The target is an Rrf2 family transcriptional regulator from Synechococcales.

Target sequence: MFSSTFRYAVISLLEIAGAKEGVNTAAIAERHNIPGTYLASVLSDLRRLGLILSQKGRRGGYLLAKPPEEINLLALQQGLAGSSEPLAGTGQAVTGAEIWLQTVEDRWRQELGTTTLGDVQRFVAQAVSRSAGPVR

Starting binder sequence: DDEEEEAAAEQEEFELERELEAYVASGGGGNGEEAFLLWKMKMLLSTIQFLREKARATDSPDDKRNARELIEFFRQEFREAKREVEEIRRRQ

All structures and effects of sequence changes described here are computed predictions, not measurements.

## Design 1

What does L37E+T47Y do to the starting binder? Its L37 grazes the target's R7, while T47 lies against target V104 and W108 and hydrogen-bonds to the latter.

Predicted affinity falls, so the starting binder remains the working design. E37 forms a salt bridge with R7, and Y47 reaches target M1, V104, R107 and W108. However, W108 loses its hydrogen bond and its contact with binder F74, which may outweigh the gains.

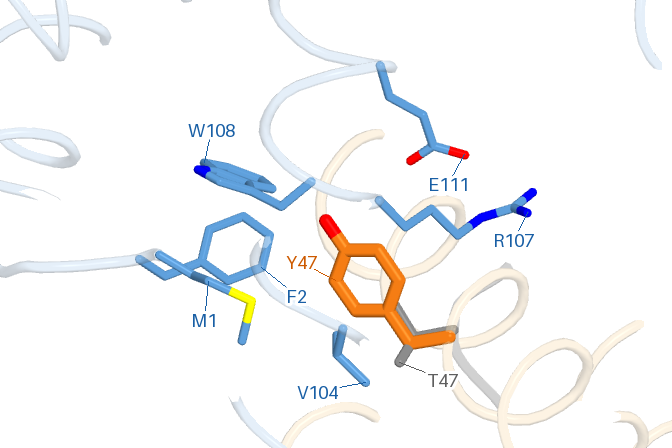
T47Y near target V104, R107 and W108, with the old side chain gray, the new one orange and target residues blue. These views use one predicted model apiece and draw its polar contacts as dashes; the text goes by what most predictions agree on, which may be fewer bonds.

## Design 2

How does V24R+G32A+F36Y+K40L fare? Binder V24 touches target F123 and A127, and the G32 backbone hydrogen-bonds to target E15. F36 contacts target F2, F6, R7, V10 and I11, while K40 meets F2 close to the positive R7.

This set is predicted to improve binding and becomes the working design. R24 hydrogen-bonds to the F123 backbone, A32 nestles against target I11, L14 and E15, and Y36 keeps the old ring's contacts except F2. L40 still meets F2, without a positive charge beside R7. Added packing and less repulsion may both help, but no single replacement can be credited.

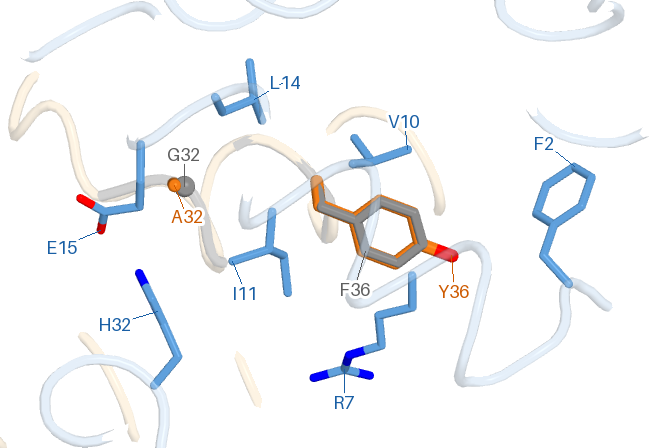
F36Y and G32A beside target R7, V10, I11, L14 and E15.

## Design 3

What follows from F50W+A67K? In the binder's second helix, F50 rests on target T103 and R107; in its third, A67 touches target W100.

Predicted affinity holds about level, and the working design stays. The larger W50 adds target W100 and V104, and K67 still meets W100. Binder L51, D63 and N66 lose their packing against that ring, so the contacts may simply be redistributed.

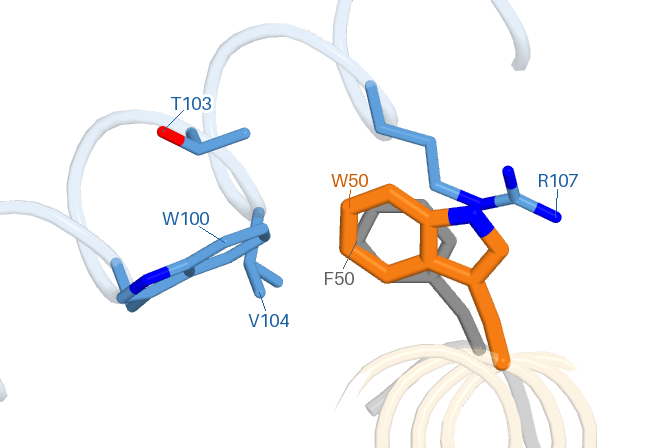
F50W with target W100, T103, V104 and R107.

## Design 4

Where does A32T+L70S+E77I+E84G lead? Binder A32 sits against target I11, L14 and E15, and L70 against target W100 and L101. E77 brushes target M1, and E84 forms a salt bridge with target R7.

Predicted affinity falls sharply, and the set is dropped. The binder shifts: T32 hydrogen-bonds to target E15 and H32 but leaves I11, S70 only skims target A97 and W100, and I77 and G84 make no lasting contact. Losing leucine's hydrophobic packing is one plausible cause, though the replacements cannot be separated.

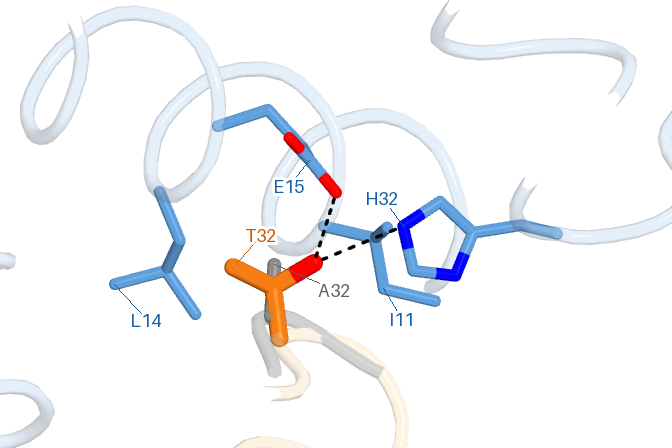
A32T among target I11, L14, E15 and H32.

## Design 5

What is the effect of E17Q+S46D+E53Q+N66L? Binder E17 and E53 have no regular target partner. S46 hydrogen-bonds to target R107, and N66 lies along target G96, A97 and W100.

The design performs about the same in silico and is not kept. L66 covers the same patch, and both glutamines stay off the interface. D46 gives up the hydrogen bond and sits near the similarly charged target E111, with no evident net cost to the set.

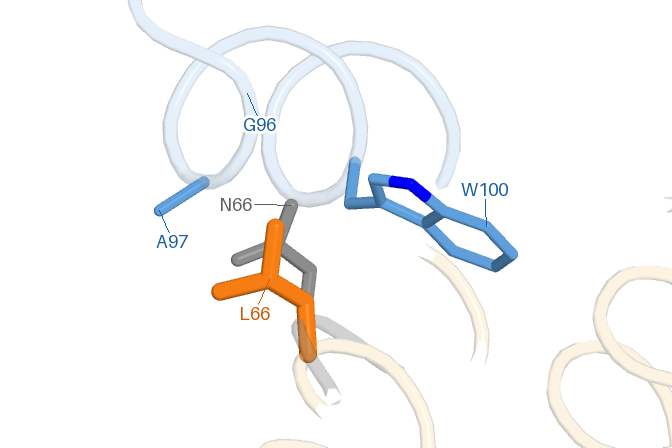
N66L beside target G96, A97 and W100.

## Design 6

What happens with E33R+R91Y, which includes a charge reversal? Binder E33 forms a salt bridge with target R7 and leans on target I11 and H32. R91 just reaches target N33.

Predicted binding hardly changes, so the working design stands. R33 puts a positive charge near R7 but retains I11 and H32, and Y91 makes no stable contact. This suggests that the salt bridge at binder position 33 is dispensable.

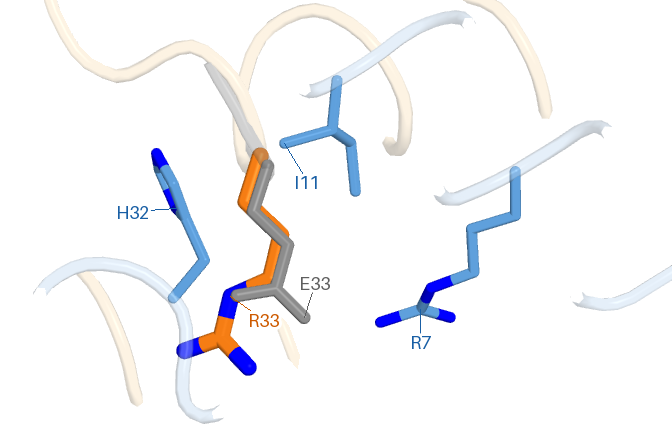
E33R with target R7, I11 and H32.

## Design 7

Does G30D+E77Y alter predicted affinity? G30, in a binder loop, has no consistent target contact, and binder E77 only grazes target M1.

It stays much the same, and neither replacement is retained. D30 remains free of the target, Y77 settles against M1, and binder L20 picks up target F123. Contact with the end of the target chain may be too peripheral to matter.

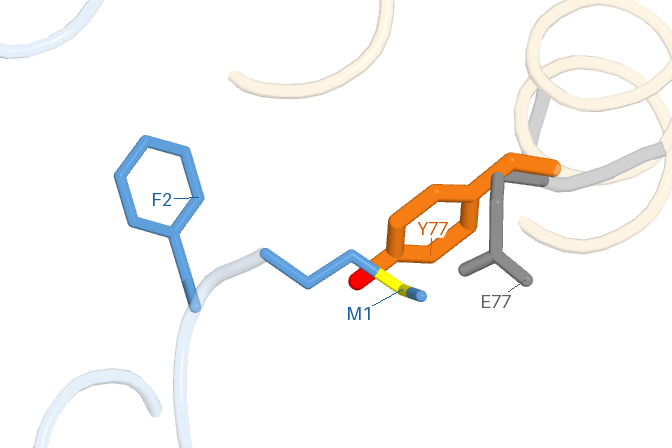
E77Y near target M1 and F2.

## Design 8

How does E21R+A32L compare with the working design? Binder E21 has no lasting target contact, while the methyl group of A32 sits by target I11, L14 and E15.

The pair underperforms in silico and is set aside. R21 finds no partner. L32 keeps L14 and E15 but loses I11, and its binder neighbor E33 loses target H32. The branched leucine may fit awkwardly here, although an effect of E21R cannot be excluded.

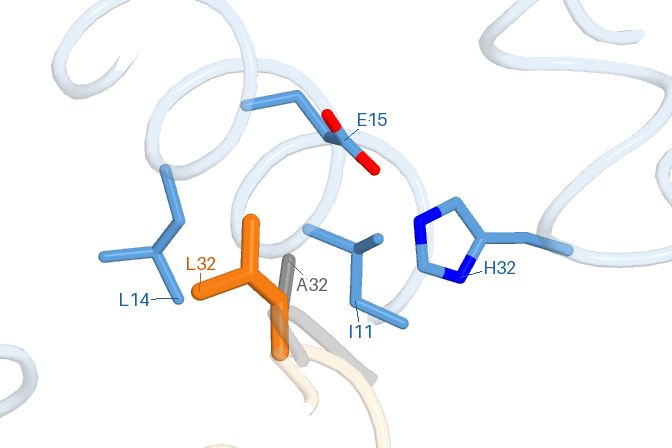
A32L among target I11, L14, E15 and H32.

## Design 9

What comes of A32M+L51E+N66M+E84Y? Binder A32 touches target I11, L14 and E15, and L51 touches target W100 and V104. N66 meets target G96, A97 and W100, and E84 pairs with target R7.

There is little change in predicted affinity, and the working design is unaltered. M32 loses I11, E51 only brushes V104, M66 keeps just W100, and Y84 gives up the salt bridge. New contacts from binder L20 and Y23 to target V124 might compensate. The tolerance of flexible methionine suggests that size alone does not decide the fit at position 32.

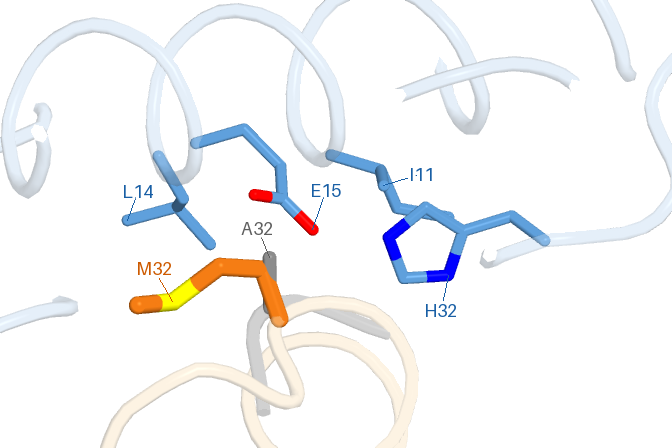
A32M beside target I11, L14, E15 and H32.

## Design 10

What does S26T+F50Y bring? Binder S26 lightly touches target Q126, and F50 lies against target T103 and R107.

The result is roughly a tie in silico, so the pair is not adopted. T26 has no persistent contact, and Y50 holds R107 but not T103. As with tryptophan earlier, position 50 seems to accept another aromatic ring without benefit.

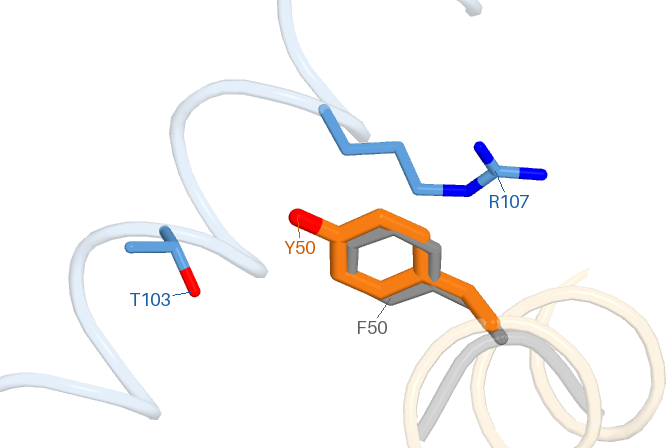
F50Y with target T103 and R107.

## Design 11

How do the larger side chains of L38F+K54R perform? Binder L38 contacts target V124, and K54 lies along target W100 and T103.

Predicted affinity is essentially unchanged, and the working design stays. R54 keeps lysine's partners, as suits a similarly long side chain. F38 adds target F123, and binder L20 and Y23 gain contacts nearby while R24 loses its packing against F123. The contacts do not explain the lack of a net gain.

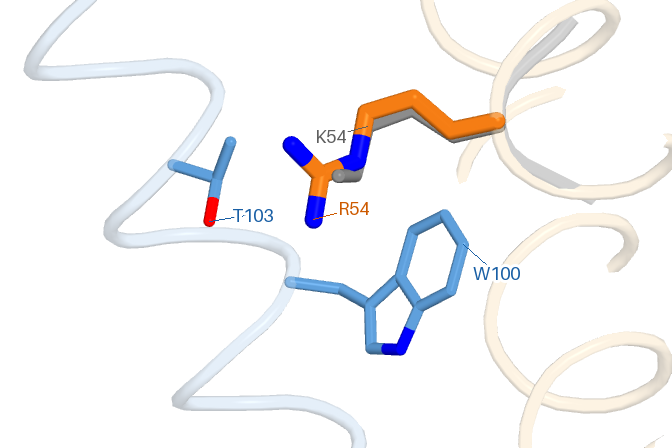
K54R alongside target W100 and T103.

## Design 12

What happens when Y36V+L51F removes one ring and adds another? Binder Y36 spans target F6, R7, V10 and I11, and L51 meets target W100 and V104.

The pair is predicted to impair binding severely and is discarded. V36 reaches only V10 and I11, whereas F51 keeps leucine's partners. Valine is probably too short to cover this stretch of target helix. F51 may also contribute, since binder N66 loses target A97 nearby.

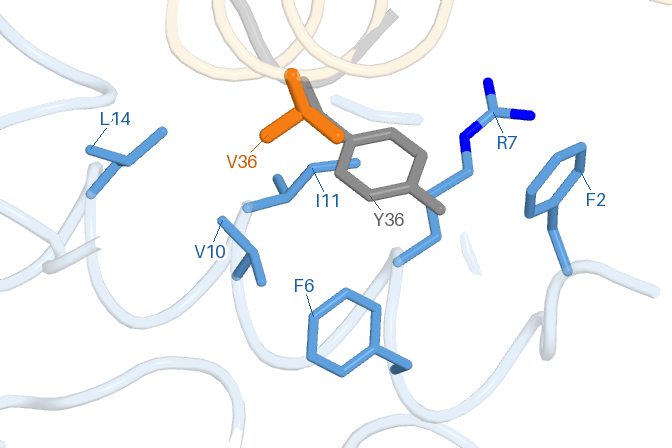
Y36V against target F6, R7, V10 and I11.

## Design 13

Where does E21A+A22E+S26A+S46D leave predicted binding? Binder E21 and A22 lack regular target contacts, S26 skims target Q126, and S46 hydrogen-bonds to target R107.

It remains about where it was, and nothing is carried forward. A21, E22 and A26 make no lasting contact, and D46 only grazes R107. With S46D again tolerated, serine's hydrogen bond appears to contribute little.

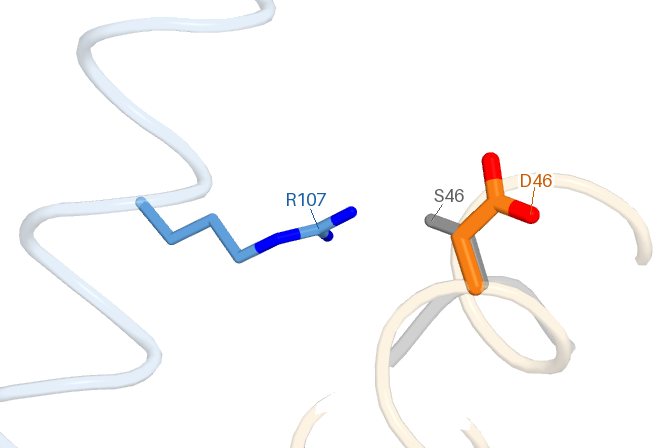
S46D next to target R107.

## Design 14

What results from E33Q+L40G? Binder E33 has its salt bridge to target R7 and touches target I11 and H32, while L40 rests on target F2.

The pair roughly matches the working design in silico and is not kept. Q33 preserves the packing and hydrogen-bonds to R7 and H32, while G40 leaves F2 and only brushes target M1. Glutamine's hydrogen bonds may stand in for the charge pair.

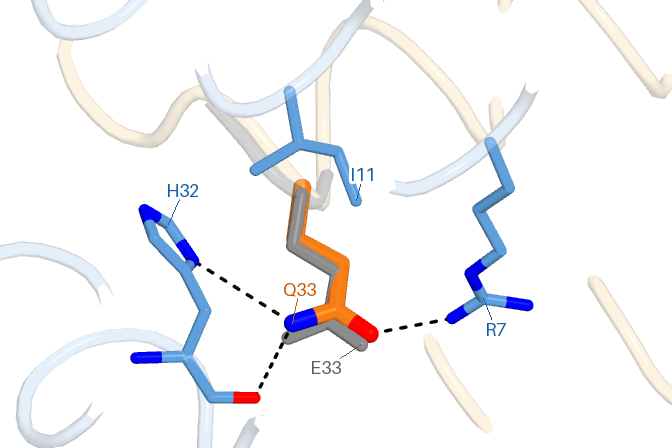
E33Q with target R7, I11 and H32.

## Design 15

How does E21Q+M43G fare? Binder E21 has no consistent target partner, and M43, midway along the second helix, lies against target E111.

Predicted affinity rises, and this becomes the working design. Q21 stays off the interface, and G43 only just reaches target W108. Elsewhere, binder L20 gains target F123 and V124, and Y23 gains V124. Removing methionine may let the helix settle more comfortably, but the same gains appear in designs with level outcomes, so the contacts give no full explanation. Neither replacement is tested alone.

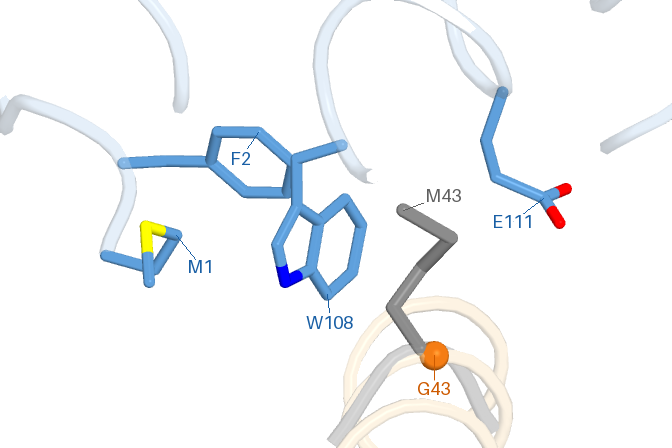
M43G near target M1, F2, W108 and E111.

## Design 16

What do the adjacent leucines of A32L+E33L do? Binder A32 contacts target I11, L14 and E15, while E33 pairs with target R7 and touches target I11 and H32.

The design underperforms by a wide margin in silico and is dropped. L32 again loses I11, L33 keeps only I11, and binder R24 loses its hydrogen bonds to the backbone of target F123, V124 and Q126. Since arginine and glutamine are tolerated at 33, the missing salt bridge is unlikely to be the whole cause. A poor fit at 32 and the loss of polarity beside H32 may compound each other.

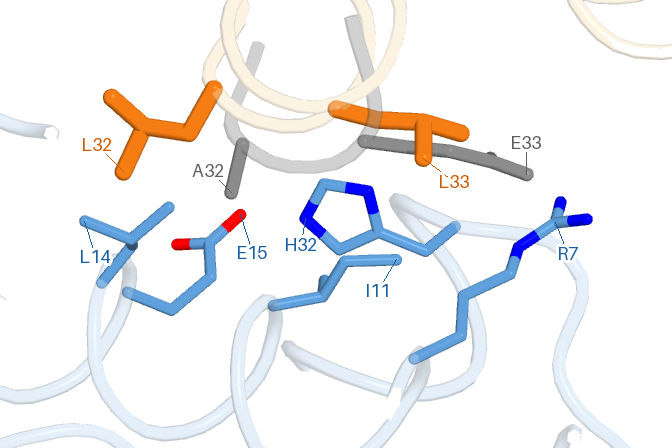
A32L+E33L with target R7, I11, L14, E15 and H32.

## Design 17

What is the outcome of L20R+E33K+L44S+F50A? Binder L20 lies against target F123 and V124, and E33 engages target R7, I11 and H32. L44 grazes target W108, and F50 covers target T103, V104 and R107.

Predicted affinity falls steeply, and the working design stands. The binder cannot be placed reliably on the target, so its new contacts are unknown. Putting a charge at a hydrophobic patch and removing an aromatic ring are plausible causes, but neither is isolated.

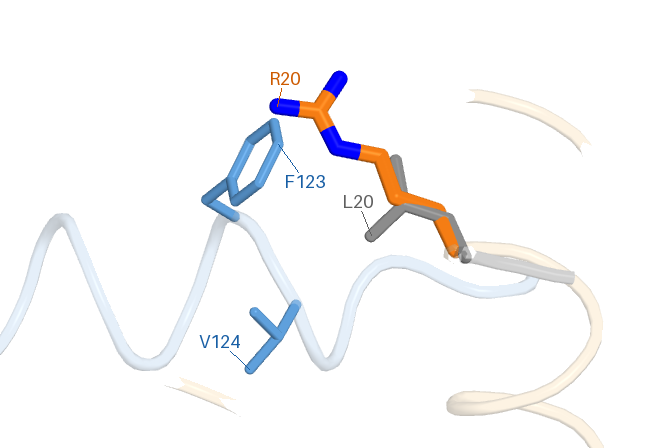
L20R near target F123 and V124, with the variant laid onto the working design's pose.

## What this target wants

The best design overall is design 15, which carries E21Q+V24R+G32A+F36Y+K40L+M43G. It far outperforms the starting binder in silico, and its interface is predicted with confidence.

Final binder sequence: DDEEEEAAAEQEEFELERELQAYRASGGGGNAEEAYLLWLMKGLLSTIQFLREKARATDSPDDKRNARELIEFFRQEFREAKREVEEIRRRQ

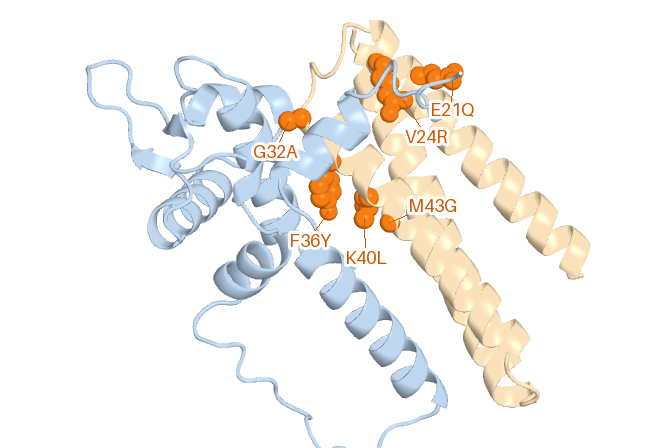
The final complex, with the target pale blue, the binder pale orange and side chains that differ from the start as orange spheres.

The predictions favor a largely hydrophobic face on the binder's second helix. That means a small alanine at 32 against target I11, L14 and E15, and an aromatic ring at 36 across target R7, V10 and I11. Position 33 accepts long polar side chains of differing charge beside target H32. Binder W39, never varied, contacts target F2, F6, L73, L112 and V120. An uncharged residue at 40 and glycine at 43 belong to the favored sets, while T47 hydrogen-bonds to target W108 and an aromatic ring at 50 covers target R107.

On the flanking helices, binder L20, Y23 and R24 hold the target's F123 to A127 stretch through packing and hydrogen bonds to its backbone, and binder L70 supplies a hydrophobic side chain to target W100 and L101.

The predictions disfavor sets that put leucine or threonine at 32, leucine at 33, tyrosine at 47 or arginine at 20, or that shrink 36, 50 or 70. Because these replacements all come in combinations, each individual preference remains an inference.